# Shaping a nanobody against a DjlA N-terminal domain protein

A surface that mixes oily and acidic side chains poses two chemical problems at once. A binder has to cover the nonpolar patches, and it has to offer partners to any charged groups it pulls out of water. The site here is such a surface, formed by helices and a loop on a co-chaperone DjlA N-terminal domain-containing protein from Cytophagales.

Target sequence: MSQKEKSLAHFQNLYLLAMADDKLEIEEKIFLTEITRKLGLSLEDVSPVIDNYKNLDMVIPETNEQRLHQLKDLVRMMVIDAQIHDDEYTICLRFAEKYGFSQGTLEGLIDQVIKEEKMN

Starting nanobody: QVQLVESGGGLVQPGGSLRLSCAASGSNGYHREMGWYRQAPGEQRESVASMPRYKDFKYADSVKGRFTISRDNAKNTVALQMNSLKPEDTAVYYCHAALYRRGGWVDYWGQGTQVTVSS

The two are predicted to dock like this:
Amino acid sequence: MSQKEKSLAHFQNLYLLAMADDKLEIEEKIFLTEITRKLGLSLEDVSPVIDNYKNLDMVIPETNEQRLHQLKDLVRMMVIDAQIHDDEYTICLRFAEKYGFSQGTLEGLIDQVIKEEKMN
Amino acid sequence: QVQLVESGGGLVQPGGSLRLSCAASGSNGYHREMGWYRQAPGEQRESVASMPRYKDFKYADSVKGRFTISRDNAKNTVALQMNSLKPEDTAVYYCHAALYRRGGWVDYWGQGTQVTVSS
């Protein structure tokens, strides 16, 4: 996959999590906007994902390093509004399992991300 | 505001049964752990039953086989079925939950419900 295709797949997975209940909270929108900028994606690039997310599935990253990086970003978005919703946890767990990680790994990433937020 | 509200306590004869229920109001949050603690006069609060999300359920040795913790998926509630009650089960029972709040994982407690096992 090209770097742009990898970046769009990353955005797609985050968008699927954010839209788990078909609602996009303001904190998630801000996070997605920041990620889009960091990935070098335009609004034109992401519009197909936004318009068609109900027909899209997760894209499993090719390497374990990419999978862990993506899972950490999914966790960052899951905790962005200072609480964890059970529906979002369930989806994050599904991502973790599809990536080949344990539930214990996901719980550890949650603790790691929460500690990082305290330092800011 | 997250509040834990217990119900189902009361007076019961030895050998009887009670079912405690606990509802978390104001949140559909992920509970990393839910459970029940109890405290008798002059004693420290002790864990009775806990339902960690990614580890095995735990029961105090004194209640194994008699008490069963369960979750009602429809209402995000936890229940404690207490069978074969004994006088030593007399205590205030507290609902417990661990939730993420800004600043980390936070333990929440209900106000408690009295269970009295007496002839």
């Amino acid at each position: 996959m090209s770097q742009k295709e990898k970046s769009l797949a990353h955005f797609q997975n985050l968008y699927l999590l954010a839209m788990a209940d078909d609602k996009l909270e303001i904190e998630e929108k801000i996070f997605l906007t920041e990620i889009t900028r960091k990935l070098g994606l335009s609004l034109e690039d992401v519009s197909p994902v936004i318009d068609n997310y109900k027909n899209l599935d997760m894209v499993i990253p090719e390497t374990n390093e990419q999978r862990l990086h993506q899972l950490k970003d999914l966790v960052r978005m899951m905790v962005i509004d200072a609480q964890i919703h059970d529906d979002e946890y369930t989806i994050c767990l599904r991502f973790a399992e599809k990536y080949g990680f344990s539930q214990g790994t996901l719980e550890g990433l949650i603790d790691q991300v929460i500690k990082e937020e305290k330092m800011n | 505001q997250v509040q834990l509200v217990e119900s189902g306590g009361g007076l019961v004869q030895p050998g009887g049964s009670l079912r405690l229920s606990c509802a978390a109001s104001g949140s559909n949050g992920y509970h990393r752990e839910m459970g029940w603690y109890r405290q008798a006069p002059g004693e420290q609060r002790e864990s009775v039953a806990s339902m960690p999300r990614y580890k095995d359920f735990k029961y105090a040795d004194s209640v194994k086989g008699r008490f069963t913790i369960s979750r009602d998926n429809a209402k995000n509630t936890v229940a404690l079925q207490m069978n074969s009650l004994k006088p030593e089960d007399t205590a205030v029972y507290y609902c417990h939950a661990a939730l993420y709040r800004r600043g980390g994982w936070v333990d929440y407690w209900g106000q408690g419900t009295q269970v009295t096992v007496s002839s």

All structures and effects described here are computational predictions, evaluated at the interface rather than measured. Residues are numbered sequentially along each chain, not by an antibody scheme.

The nanobody reaches the target with all three of its binding loops, CDR1, CDR2 and CDR3. Each mutant is built on the current lead, the best design so far, and compared with it.

## Y30N/G104S

In CDR1, the binder's Tyr30 lies against target Ile84 and Tyr89, hydrogen-bonds to Glu107 and pairs its backbone with that of Ile84. Binder Gly104, in CDR3, only grazes target Ile114 and Lys118. This mutant makes them asparagine and serine.

Predicted binding is far weaker, and no reliable bound arrangement emerges. Losing the tyrosine ring is a plausible cause, but the two mutations cannot be separated.

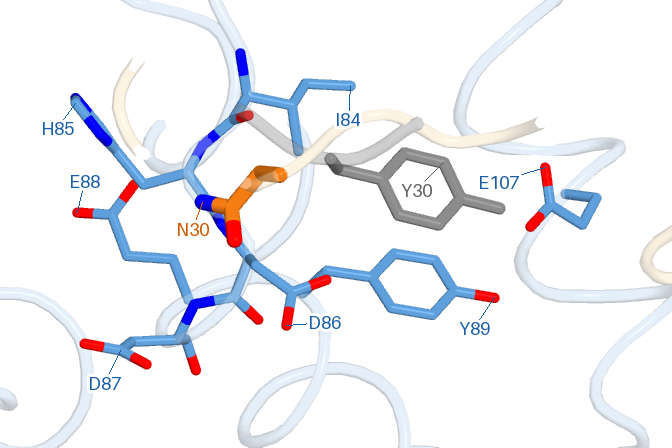
Y30N laid onto the starting pose near target Ile84, Tyr89 and Glu107, with the old side chain gray, the new one orange and target residues blue. These views use one predicted model apiece and draw its polar contacts as dashes; some don't hold up in repeat predictions, and the text doesn't count them.

## R102N

Binder Arg102, in CDR3, makes a backbone-to-backbone hydrogen bond with target Ala82. It becomes the shorter, neutral asparagine.

The mutant comes out ahead in the prediction and becomes the current lead. Asn102 keeps the bond, while the backbone of neighboring Gly103 switches from target Lys118 to the backbone of Ala82. Binder Tyr30 and Arg53 also gain packing against target Glu107 and Tyr89, respectively. Asparagine may let CDR3 settle more closely along the target's loop.

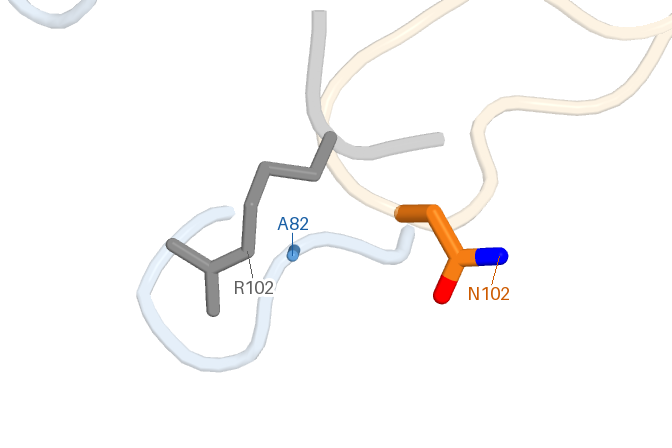
R102N beside target Ala82.

## G29I

Binder Gly29, in CDR1, brushes target Ile84, His85 and Asp86. Isoleucine adds a branched, nonpolar side chain.

Predicted affinity is far lower, with no dependable model of the complex. In this sequence, the loop may struggle to accommodate the added bulk or the loss of glycine's flexibility.

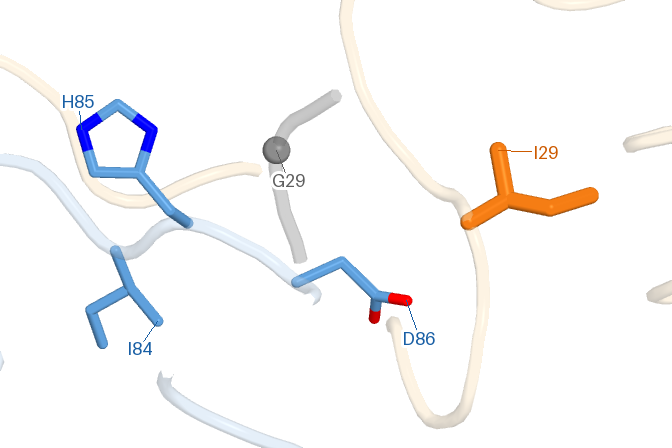
G29I laid onto the lead's pose near target Ile84, His85 and Asp86.

## R32K

Binder Arg32, in CDR1, forms salt bridges with target Glu107 and Asp111 and hydrogen-bonds to the Glu107 backbone. Lysine carries the same charge on a smaller tip.

The mutation is predicted to diminish binding. Lys32 bridges only to Asp111, and binder Tyr30 loses its packing against Glu107. Arginine's broad guanidinium group can probably span the two acids in a way that lysine's single amine cannot.

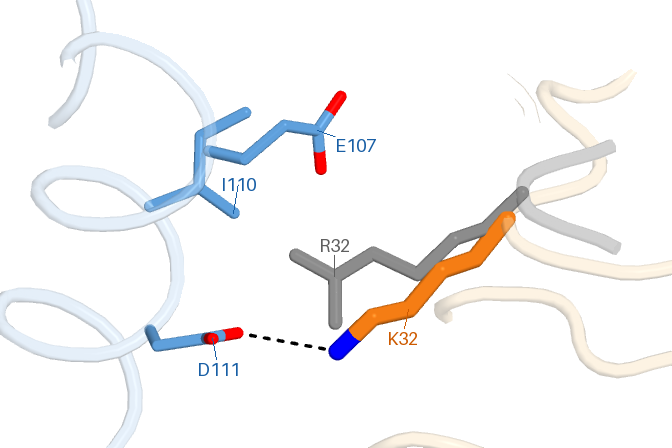
R32K with target Glu107, Ile110 and Asp111.

## G104D

In the current lead, the binder's Gly104 has no lasting contact with the target. Aspartate puts a negative charge at this CDR3 position.

Predicted binding is stronger, so G104D joins R102N in the lead. Asp104 forms a salt bridge with target Lys118, which likely explains the gain. Even a mostly acidic site can offer a positive charge worth pairing.

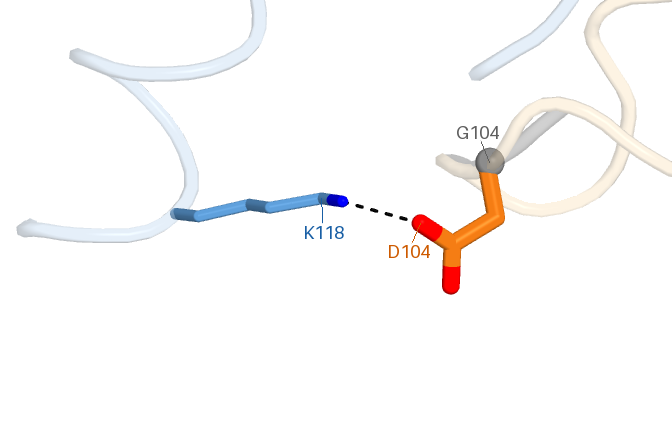
G104D beside target Lys118.

## G29I/W105Y

Binder Trp105, in CDR3, rests against target Ile84 and Ile114. It becomes tyrosine, while binder Gly29, lightly touching the target from Ile84 to Asp86, becomes isoleucine.

The pair falls far behind in the prediction and cannot be placed on the target with confidence. G29I has already fared badly alone, so this result says little about the tyrosine.

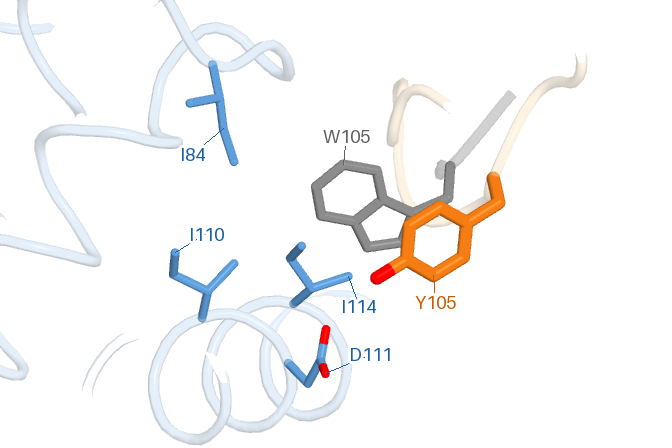
W105Y laid onto the lead's pose among target Ile84, Ile110, Asp111 and Ile114.

## W105Y

Here the only mutation is at binder Trp105, whose double ring, lying across target Ile84 and Ile114, gives way to tyrosine's single ring.

This is predicted to destabilize the complex greatly. Tyr105 still meets Ile114 but no longer reaches Ile84. Being aromatic seems insufficient: covering both isoleucines probably takes the breadth of tryptophan.

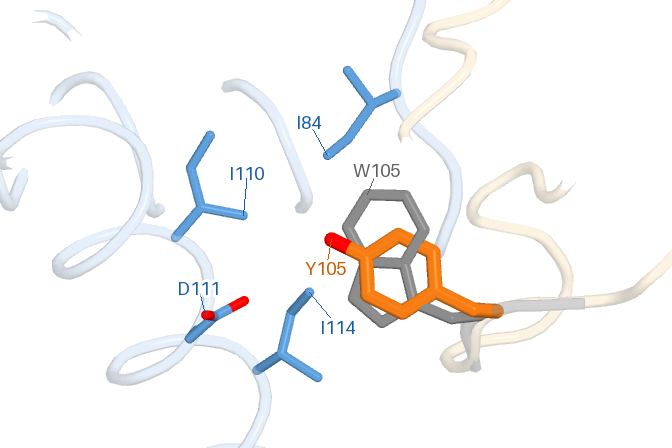
W105Y with target Ile84, Ile110, Asp111 and Ile114.

## R32K/Y100V

Binder Tyr100, in CDR3, nestles among target Val79, Ala82, Gln83, Ile84 and Ile114. It becomes valine, and binder Arg32, the partner of target Glu107 and Asp111, becomes lysine.

Predicted affinity is much lower, and the binding geometry is uncertain. R32K alone costs less in an earlier lead, which suggests that valine adds to the loss, perhaps by leaving this largely nonpolar patch underfilled. Y100V is not tested alone.

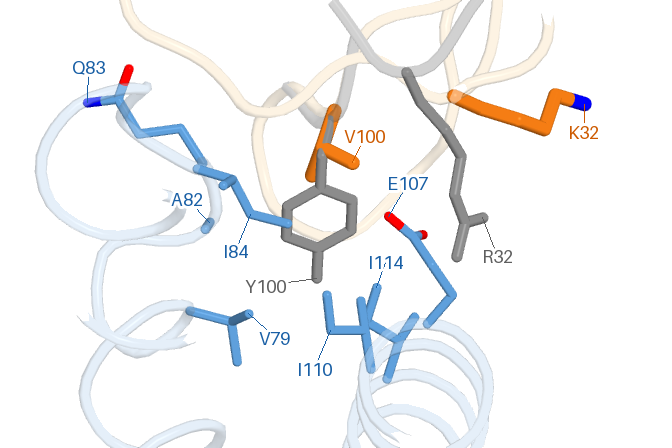
R32K/Y100V laid onto the lead's pose near target Val79, Ile84, Glu107 and Ile114.

## G29I/H31I

Both binder residues flanking Tyr30 become isoleucine. Gly29 skims target Ile84, His85 and Asp86, while His31 makes no consistent target contact.

The combination is predicted to boost binding, and both mutations enter the lead. Ile29 only grazes Ile84 and Asp86, and Ile31 has no steady partner. The new contacts come from binder Asn28, which gains hydrogen bonds to the backbones of target Asp86 and Asp87 and to the Asp87 side chain.

The isoleucines may shape CDR1 so that Asn28 is better placed. Given its earlier results, G29I appears to depend on the surrounding sequence, though H31I is never isolated and neither mutation can take sole credit.

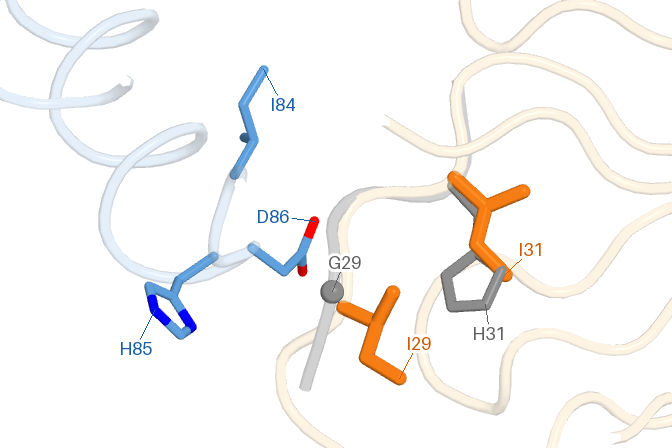
G29I/H31I near target Ile84, His85 and Asp86.

## N28G

Binder Asn28 now hydrogen-bonds to target Asp86 and Asp87 and sits against the latter. Glycine removes its side chain.

Predicted binding is weaker. Only the backbone-to-backbone bond with Asp86 survives, supporting the idea that the asparagine's amide helps hold this edge of the interface.

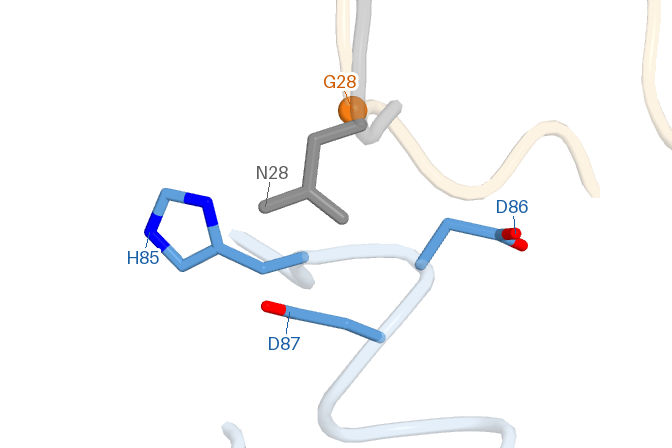
N28G with target His85, Asp86 and Asp87.

## Y30F/Y100F

Two binder tyrosines become phenylalanine, keeping their rings without the hydroxyls. Tyr30 contacts target Ile84 and Tyr89 and hydrogen-bonds to Glu107, while Tyr100 covers the patch around Val79, Ile84 and Ile114.

The mutant comes out far behind in the prediction, with no convincing bound structure. Losing the bond to Glu107 could contribute, but either mutation, or both, may be responsible.

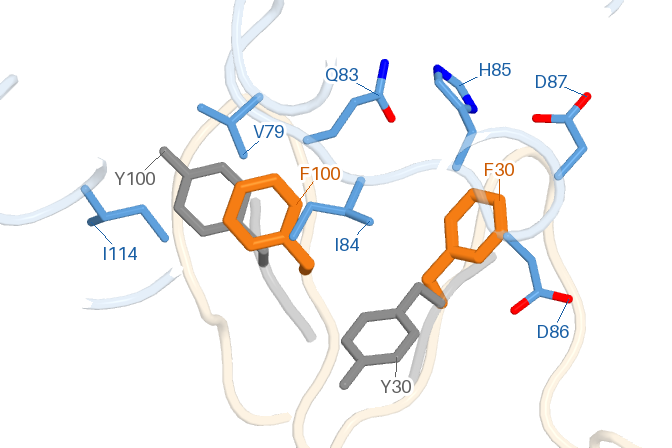
Y30F/Y100F laid onto the lead's pose near target Val79, Gln83, Ile84 and Ile114.

## R53Y

In CDR2, binder Arg53 forms a salt bridge with target Asp86 and leans against Tyr89. Tyrosine substitutes a neutral ring.

The mutation is predicted to diminish binding sharply, leaving no trustworthy contacts to inspect. A ring might still pack here, but it cannot balance the charge of Asp86, a likely reason for the loss.

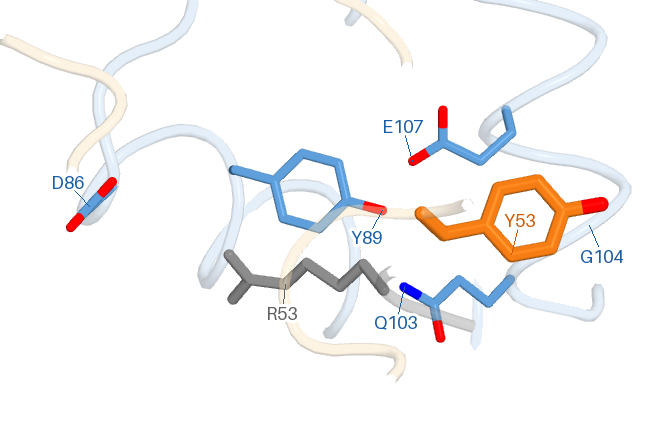
R53Y with target Asp86, Tyr89, Gln103, Gly104 and Glu107.

## N28S/R53Y

This mutant alters two binder residues that engage target Asp86. Asn28, also bonded to target Asp87, becomes serine, and Arg53, also touching target Tyr89, becomes tyrosine.

Predicted affinity is far lower, and the nanobody's placement is unresolved. R53Y could account for that by itself. Serine does not rescue it, and its own effect remains unknown.

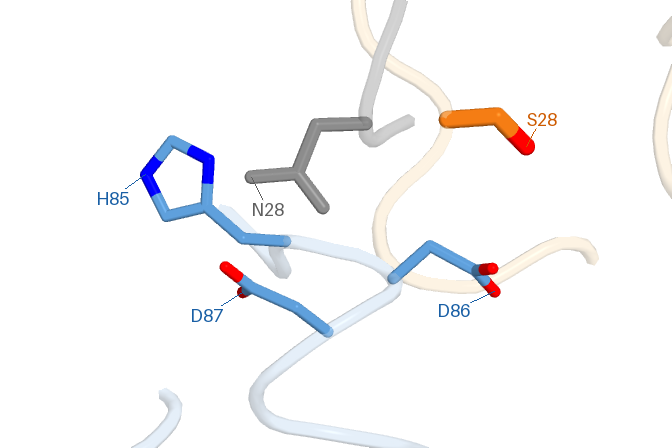
N28S laid onto the lead's pose beside target His85, Asp86 and Asp87.

## Y30P

Proline replaces binder Tyr30, whose backbone bonds to target Ile84 and whose side chain meets Ile84, Tyr89 and Glu107.

The swap is predicted to destabilize the complex severely, and no clear binding mode appears. Proline lacks the aromatic ring, the hydroxyl and a backbone NH, and it restricts the loop's shape. Any of these could matter.

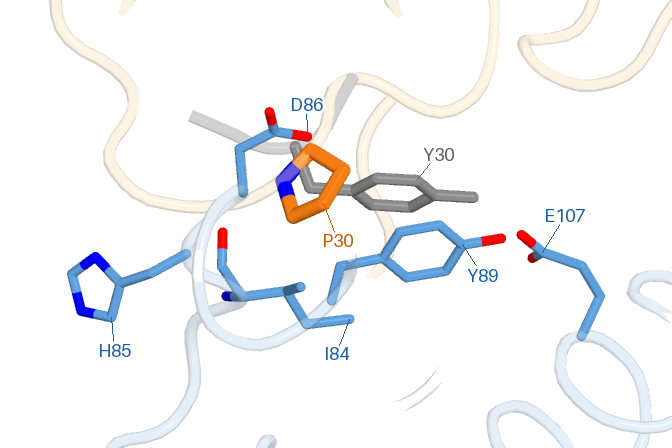
Y30P laid onto the lead's pose near target Ile84, Tyr89 and Glu107.

## R32Y

Binder Arg32, salt-bridged to target Glu107 and Asp111, becomes tyrosine.

Predicted binding is much weaker, without a credible docked structure. A bulky neutral ring probably leaves both acids short of a positive partner, which would fit the milder loss with lysine.

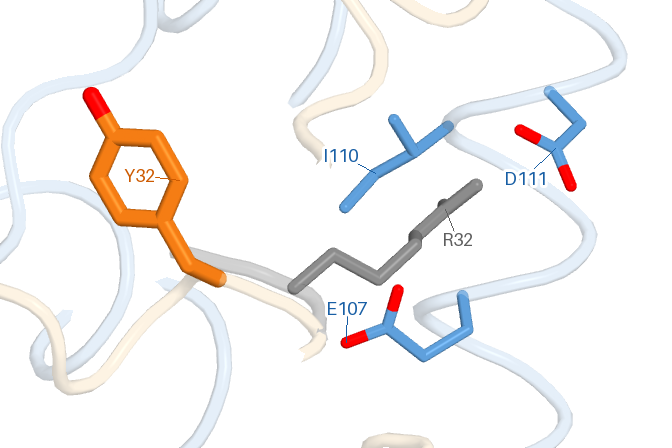
R32Y laid onto the lead's pose by target Glu107, Ile110 and Asp111.

## R32K

Lysine again replaces binder Arg32 opposite target Glu107 and Asp111, now in a lead that has acquired G104D and G29I/H31I.

The mutant comes out behind in the prediction. Lys32 again holds only Asp111, and binder Trp105 loses its packing against target Ile84 and a hydrogen bond to Asp111. Arginine may both span the acids and help keep nearby contacts aligned.

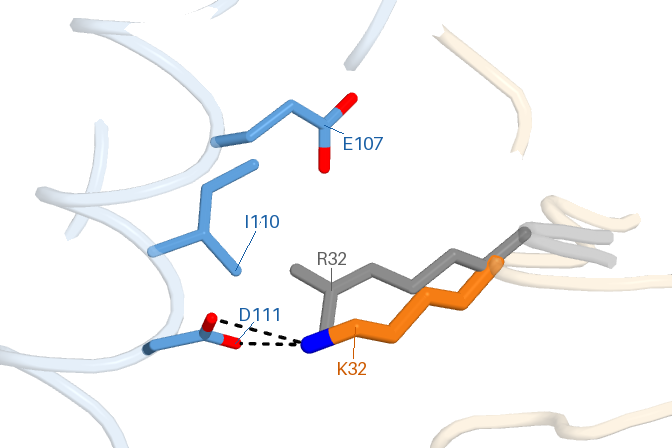
R32K beside target Glu107, Ile110 and Asp111.

## The resulting design

The best design carries G29I/H31I/R102N/G104D, and its predicted binding is far stronger than that of the starting nanobody. Its interface is modelled with confidence, though whether it really binds is unknown.

Final sequence: QVQLVESGGGLVQPGGSLRLSCAASGSNIYIREMGWYRQAPGEQRESVASMPRYKDFKYADSVKGRFTISRDNAKNTVALQMNSLKPEDTAVYYCHAALYRNGDWVDYWGQGTQVTVSS

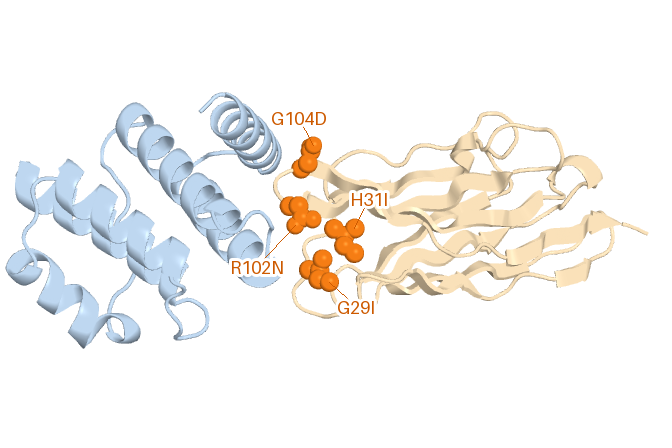
The whole final complex, with the target pale blue, the binder pale orange and the side chains of G29I/H31I/R102N/G104D as orange spheres.

## What this target wants from a binder

The predictions favor large aromatic side chains around target Ile84. Binder Tyr30 extends from there to target Tyr89 and Glu107, while binder Tyr100 and Trp105 also cover Ile114. Binder Tyr54 lies against target Gln103, Gly104 and Glu107, but its importance is untested.

Around that core, they favor matched charges: binder Arg32 across target Glu107 and Asp111, binder Arg53 at target Asp86, and binder Asp104 at target Lys118. Hydrogen bonds complete the fit, from binder Asn28 to target Asp86 and Asp87, and from the backbones of binder Asn102 and Gly103 to target Ala82. Isoleucines at binder positions 29 and 31 are favored together, possibly for the loop shape they support.

In the binder, the predictions argue against replacing Arg32, even with lysine, putting tyrosine at 53 or 105, putting proline at 30, removing the Asn28 side chain, or introducing Ile29 without Ile31. Every mutant that alters Tyr30 or Tyr100 also has far weaker predicted binding, so both are best kept, although most of that evidence comes from paired mutations.